Client: The target is an HNH endonuclease from Kocuria: MAGFTMATRRLILERDGATCVLCGKPYRPAFDSIHHRQARGMGGSKDPATNGAANGIVLCGSGTTGHHGWVESHRAEALALGLLVSRHGRQRPDEVPVSFDGGRTWIYLADDGSRLTTERKAS

The starting minibinder is: DEEAELAQMRADFESAPEEVREALLAYVEKVKGLPIEEAIMRLENKAYEKFGDDESIELYMQGAKVKLYLAQ

The two are predicted to dock like this:
């Protein structure tokens, strides 16, 4: 699978309120991004989690602008916040918590398009 | 600023190697009659199939998305 399906894109947009998760700016299809937290890799991924909703977040801008650009130029910080997920471990996007507010609160993202609190995930 | 953002996306696209620009323009032509979100999904998936998950290609592809937007 090369990328998110239309159905998965809709789940991500609905989950994120069609806004950038970091600043709330409204999503513009041609200018903004539905970003893969864990990179797809060369030749595509056989793991369905790579193109599942837990791996996608809405970010304003492109790879050099907006919060998408910030994530790409601040990879260590983005990894620490779960905005990026490393390909080099056994980590799955739905098992890596993410913070959209600089580390103040933490959630998990699910492939069904839901956001889970850390308490609900642990239970 | 939307104007600055558009200018950057255009500049990034113009900086792409000719082979990359030609391929992306060809994909734009193939999908420009579709609803914008579907056209973007198809463009992104096709570019990934040809070039892989490369940060440079993602950069150039944003400029191609602007061309789809303007073709509306």
């Amino acid at each position: 699978m090369a990328g998110f399906t239309m159905a998965t894109r809709r789940l991500i947009l609905e989950r994120d309120g069609a806004t950038c998760v970091l600043c709330g700016k409204p999503y513009r299809p041609a200018f903004d991004s539905i970003h893969h937290r864990q990179a797809r890799g060369m030749g595509g991924s056989k793991d369905p989690a790579t193109n599942g909703a837990a791996n996608g977040i809405v970010l304003c801008g492109s790879g050099t602008t907006g919060h998408h650009g910030w994530v790409e130029s601040h990879r260590a910080e983005a990894l620490a916040l779960g905005l990026l997920v490393s390909r080099h471990g056994r980590q799955r996007p739905d098992e890596v918590p993410v913070s959209f507010d600089g580390g103040r609160t933490w959630i998990y993202l699910a492939d069904d398009g839901s956001r889970l609190t850390t308490e609900r995930k642990a239970s | 600023d939307e104007e600055a953002e558009l200018a950057q996306m255009r500049a990034d696209f113009e900086s792409a190697p000719e082979e990359v620009r030609e391929a992306l323009l060809a994909y734009v032509e193939k999908v420009k009659g579709l609803p914008i979100e579907e056209a973007i999904m198809r463009l992104e998936n096709k570019a990934y199939e040809k070039f892989g998950d490369d940060e440079s290609i993602e950069l150039y592809m944003q400029g191609a998305k602007v061309k789809l937007y303007l073709a509306q």

Consultant: All structures and binding effects here, however plausible, are computed rather than measured.

Client: What do the binder mutations E5K and M41F do?

Consultant: E5 forms a salt bridge with target R28, and M41 rests against target T5, M6 and R9. Predicted binding is far weaker, with no reliable placement of the binder. Charge repulsion or crowding by the ring could be responsible.

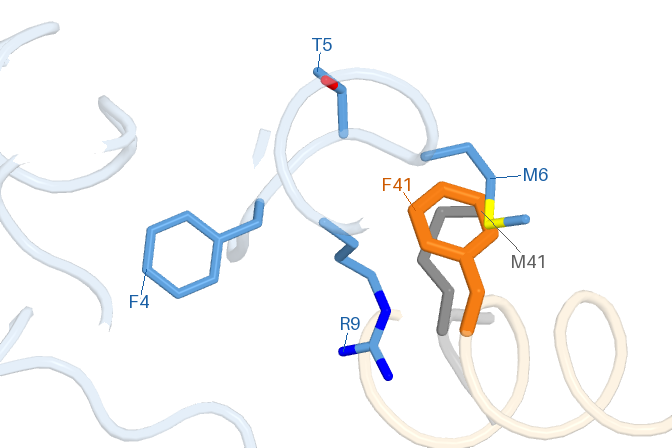
M41F near target F4, T5, M6 and R9, with the old side chain gray, the new orange and the target blue. The close-ups each come from a single predicted structure, whose polar contacts are dashed; the description keeps to bonds found in a majority of the models.

Client: What about I40G with V66F?

Consultant: I40 lies against target P29 and A30, and V66 against F31. This variant ranks lower. F66 reaches target A30 and F31, but glycine makes no lasting contact and may also loosen its helix.

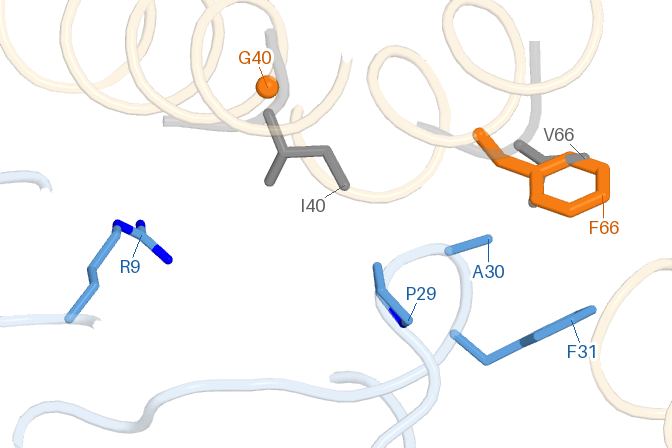
V66F and I40G near target R9, P29, A30 and F31.

Client: And E5Q, M9F and E38K?

Consultant: E5 pairs with target R28, M9 meets target F31, and E38 grazes target M6. Computed binding goes down. F9 touches target F31 and S62 and K38 stays peripheral, while Q5 loses the salt bridge, a plausible cost.

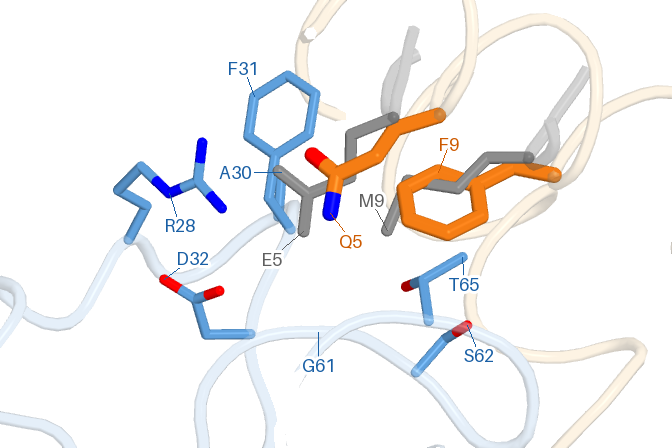
E5Q and M9F near target R28, F31 and S62.

Client: How do I40L, K65I and Y69I fare?

Consultant: The original residues all sit against the target's P29–F31 loop. The predicted effect is negative. L40 only brushes P29 and neither isoleucine holds a contact, suggesting that this loop needs to stay covered.

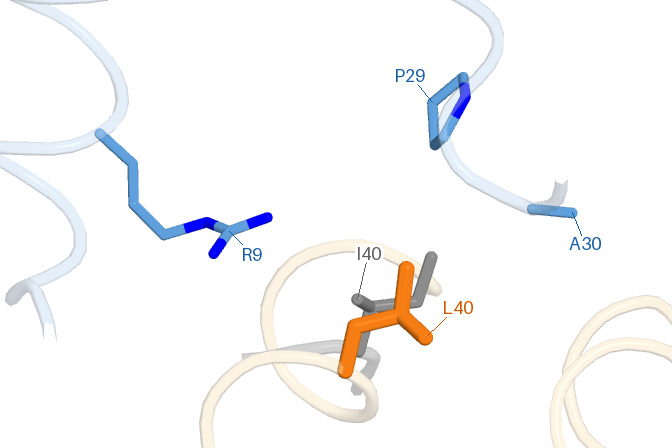
I40L near target R9, P29 and A30.

Client: What happens with M41I, E55R and L59F?

Consultant: M41 contacts target T5, M6 and R9, E55 sits near the like-charged target E72, and L59 meets target T64. The combination is predicted to destabilize the complex. R55 pairs with E72 and F59 keeps T64, but branched I41 loses T5, perhaps fitting less well than flexible methionine.

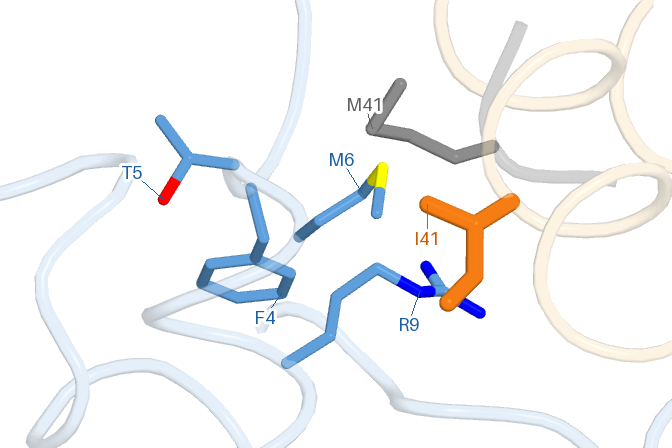
M41I near target F4, T5, M6 and R9.

Client: And K65R alone?

Consultant: K65 leans on target A30. Predicted binding is essentially unchanged. Arginine hydrogen-bonds to the target's D32 backbone, possibly offset by binder V66 leaving target F31.

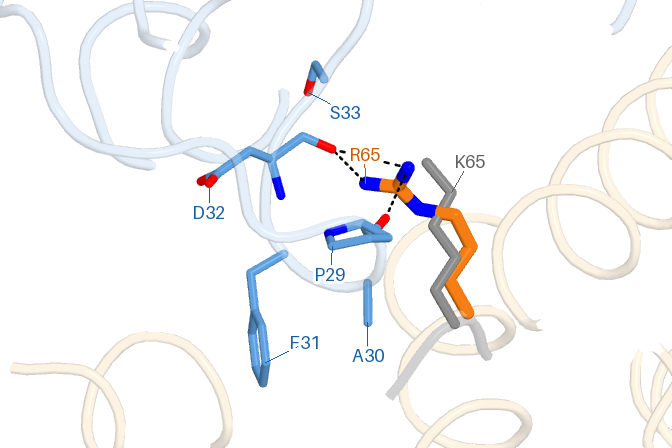
K65R near target A30, F31 and D32.

Client: What does E55D do?

Consultant: E55 lies close to target E72. The variant ranks about level, so the starting design remains the parent sequence. Aspartate is shorter but leaves the same charge near E72, which may be why.

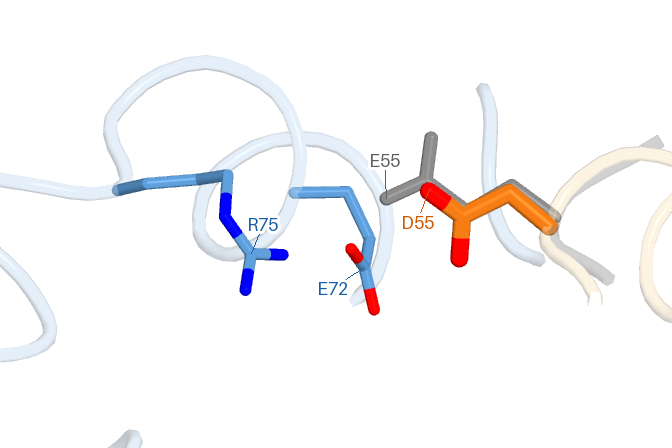
E55D near target E72 and R75.

Client: How about L6M with I57V?

Consultant: L6 skims target F31, and I57 has no persistent target contact. Computed binding goes up, and this becomes the parent sequence. Binder M6 now settles against F31, while V57 stays off the target. Methionine's longer reach toward the ring is a likely reason, though neither mutation is tested alone.

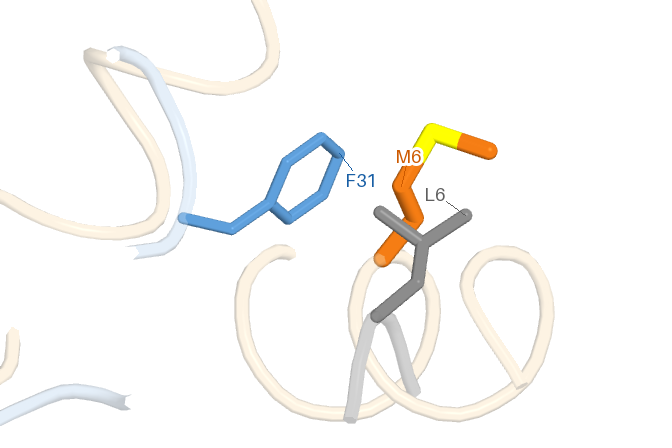
L6M near target F31.

Client: What of M41E, L43F and N45D?

Consultant: M41 touches target M6 and R9, L43 is off the interface, and N45 meets target G3 and hydrogen-bonds to the F4 backbone. Predicted binding is weaker. E41 keeps only target M6, D45 hardly reaches F4, and F43 adds no contact. Acids may suit this stretch of the target poorly.

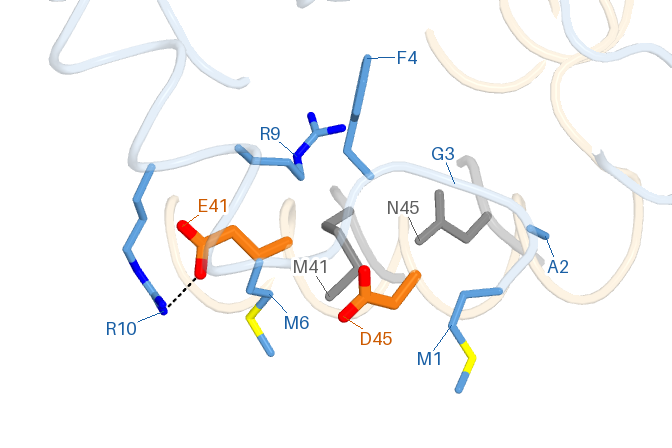
M41E and N45D near target G3, F4, M6 and R9.

Client: And E5M with E38M?

Consultant: E5 bridges to target R28, while E38 just brushes target M6. The predicted effect is strongly negative, and no dependable binding pose emerges. Every variant replacing E5 has fallen behind, which implicates its salt bridge, although other mutations always accompany the loss.

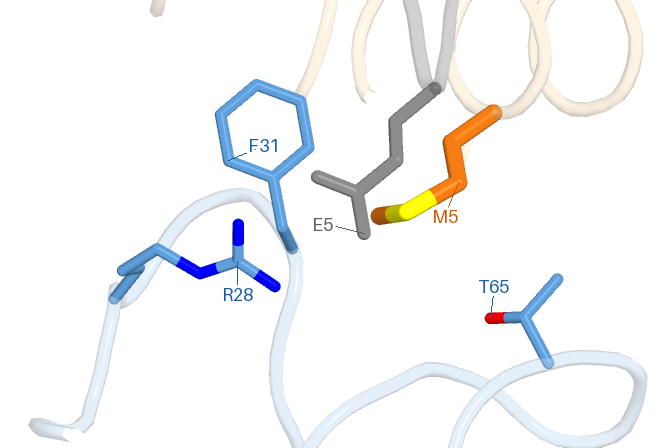
E5M near target R28, F31 and T65.

Client: What comes of M6Y and E37M?

Consultant: Binder M6 rests on target F31, and E37 on target P29. The pair ranks lower. Y6 keeps F31, and M37 touches target Y27 as well as P29, so the contacts do not explain the drop.

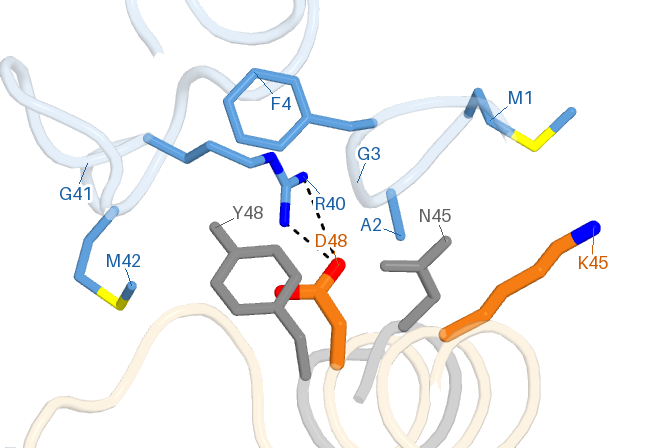
N45K and Y48D near target A2, G3 and R40.

Client: Before that pair in the order of variants come N45K, Y48D and Q62H, on the same parent sequence. How do they compare?

Consultant: N45 contacts target G3 and F4, and Q62 meets target S62. Y48 lies against target A2, R40 and G44 and hydrogen-bonds to the G41 and G44 backbones. The predicted effect is neutral, and the parent sequence stays. K45 disengages and H62 keeps S62, while a salt bridge from D48 to R40 may compensate for the lost ring.

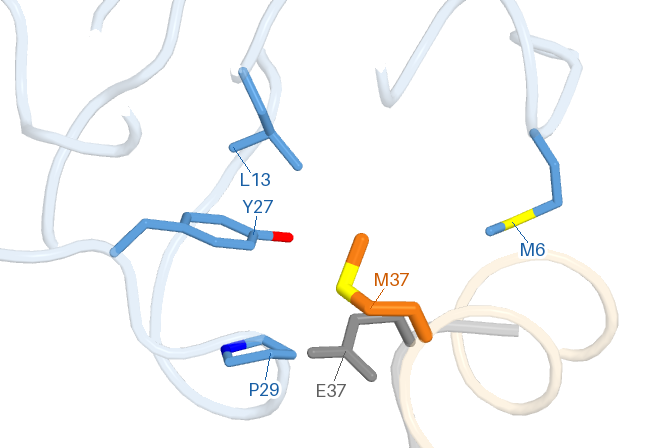
E37M near target M6, L13, Y27 and P29.

Client: What does I36D do?

Consultant: I36 only grazes target P29. Computed binding falls sharply, and the binder cannot be placed reliably. So light a contact hardly explains this; a charge here may disturb the binder's own hydrophobic packing.

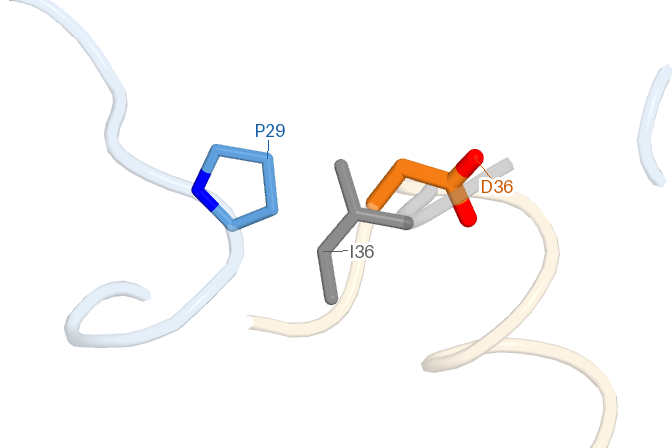
I36D near target P29.

Client: And M41E with N45D, leaving L43 alone?

Consultant: M41 again starts on target M6 and R9, and N45 on G3 and F4. The variant is predicted to destabilize the complex, so L43F is not needed for a loss. E41 touches target T5 and M6, bonding to the latter's backbone, but D45 makes only glancing contact. In both variants binder Y48 loses its hydrogen bonds, which may contribute.

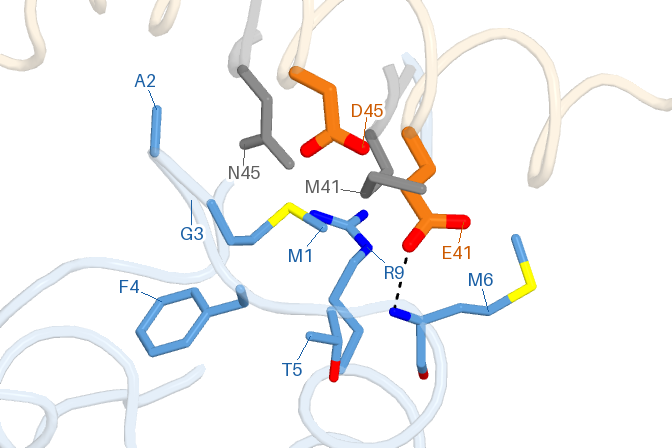
M41E and N45D near target G3, T5, M6 and R9.

Client: How does Y48F fare?

Consultant: Y48 has its ring against target A2, R40 and G44, with hydrogen bonds to the G41 and G44 backbones. Computed binding holds steady, and the mutation is not kept. Phenylalanine retains the packing without those bonds, so the hydroxyl appears dispensable.

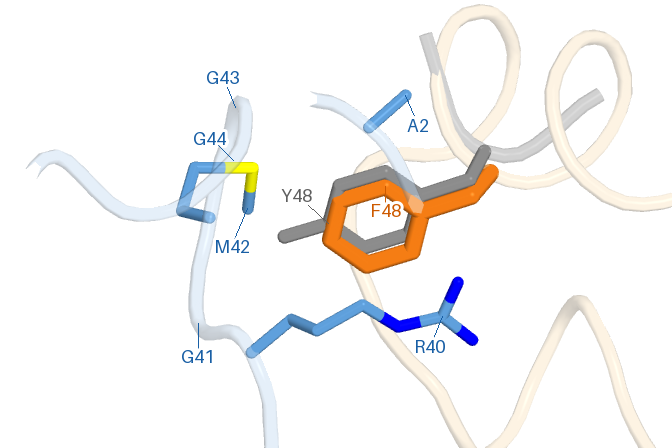
Y48F near target A2, R40, G41 and G44.

Client: What about G52D?

Consultant: G52, in a binder loop, lightly touches target M42. Predicted binding is much stronger, making this the parent sequence. D52 itself only skims target G41, M42 and G44, but the binder shifts: D12 meets target T64, I36 meets target A30, and E37 moves from target P29 to M6. The benefit probably comes from this repositioning.

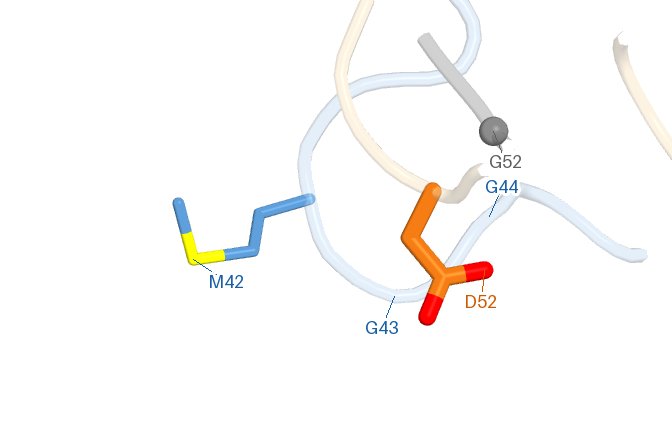
G52D near target M42, G43 and G44.

Client: And Y27F in the binder?

Consultant: Binder Y27 has no lasting contact with the target. The ranking barely moves, and the parent sequence stays. F27 is also off the interface, which probably explains the indifference.

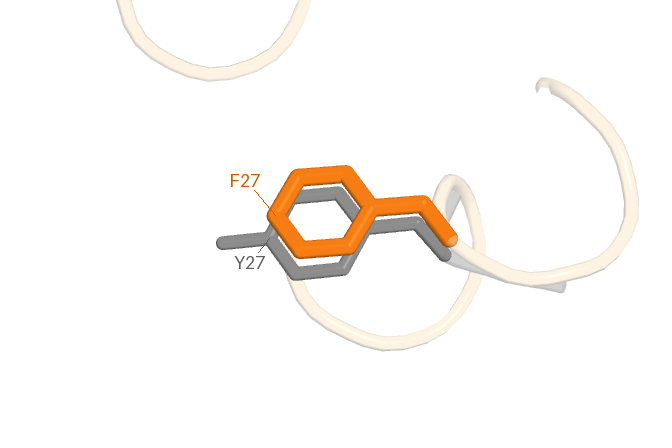
Binder Y27F, with no target residue close enough to draw.

Client: What happens with N45S, Y48F and D54N?

Consultant: N45 now hydrogen-bonds to the target's G3 backbone, Y48 lies against target A2, G3, H36 and R40, and D54 brushes target A39 and R40. The predicted effect is positive, and all three are carried forward. S45 touches target M1 and bonds to the A2 backbone, F48 keeps the ring contacts, and N54 stays marginal. Binder E58 also gains a hydrogen bond to target H68. Y48F was neutral earlier, so serine's fit may matter more, but the pose has since changed and the credit is uncertain.

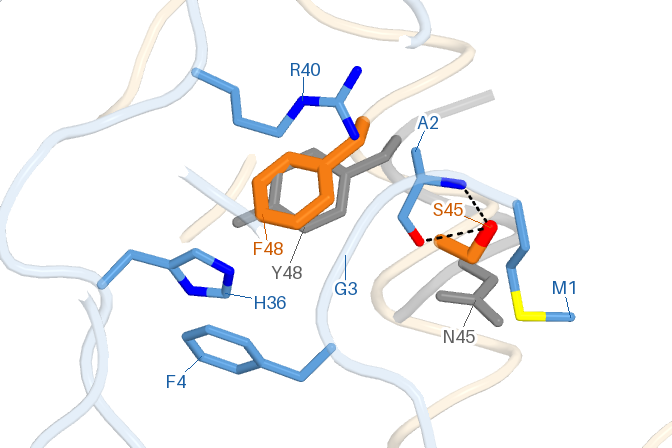
Y48F and N45S near target M1, A2, G3, H36 and R40.

Client: And Q62S?

Consultant: Binder Q62 hydrogen-bonds to target S62 and T64. The variant ranks far lower. The new serine scarcely reaches target S62, and binder E37 loses its hold on target M6, R9 and Y27. Serine seems too short to span the gap.

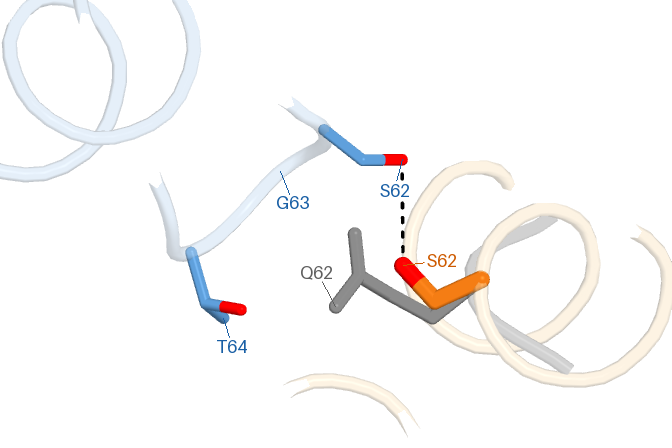
Binder Q62S near target S62, G63 and T64.

Client: Which design comes out best overall?

Consultant: The one carrying L6M, N45S, Y48F, G52D, D54N and I57V, with a confidently modelled interface and far stronger predicted binding than the start: DEEAEMAQMRADFESAPEEVREALLAYVEKVKGLPIEEAIMRLESKAFEKFDDNESVELYMQGAKVKLYLAQ

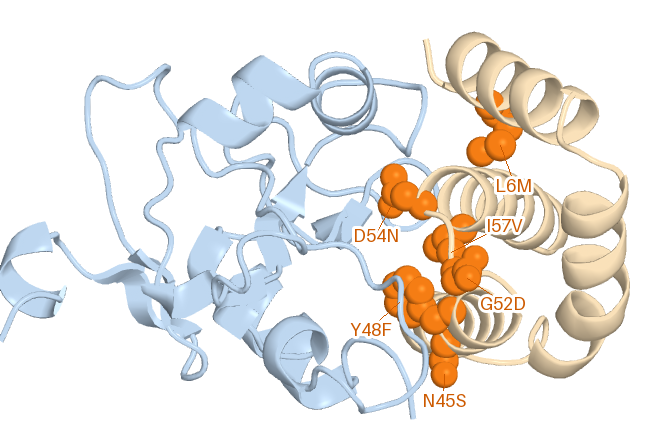
The final complex, with the target pale blue, the binder pale orange and the changed side chains as orange spheres.

Client: What does this target want from a binder?

Consultant: The predictions favor hydrophobic cover for the target's P29–F31 loop, supplied by binder M6, M9, I36, I40 and Y69. They favor acids facing its arginines, with E5 at target R28 and E37 and E44 at target R9. Along the target's N-terminal stretch, the preferred set is flexible methionine at 41, a small neutral hydrogen-bonding residue at 45 and an aromatic ring at 48, though an acid there is tolerated in one combination. Position 62 appears to need a polar side chain long enough to reach target S62, and aspartate at 52 helps, probably indirectly.

The predictions argue against aspartate at 36, serine at 62 and paired acids at 41 and 45. Less certainly, because those mutations come in groups, they also discourage replacing E5 or thinning the cover over the target's P29–F31 loop.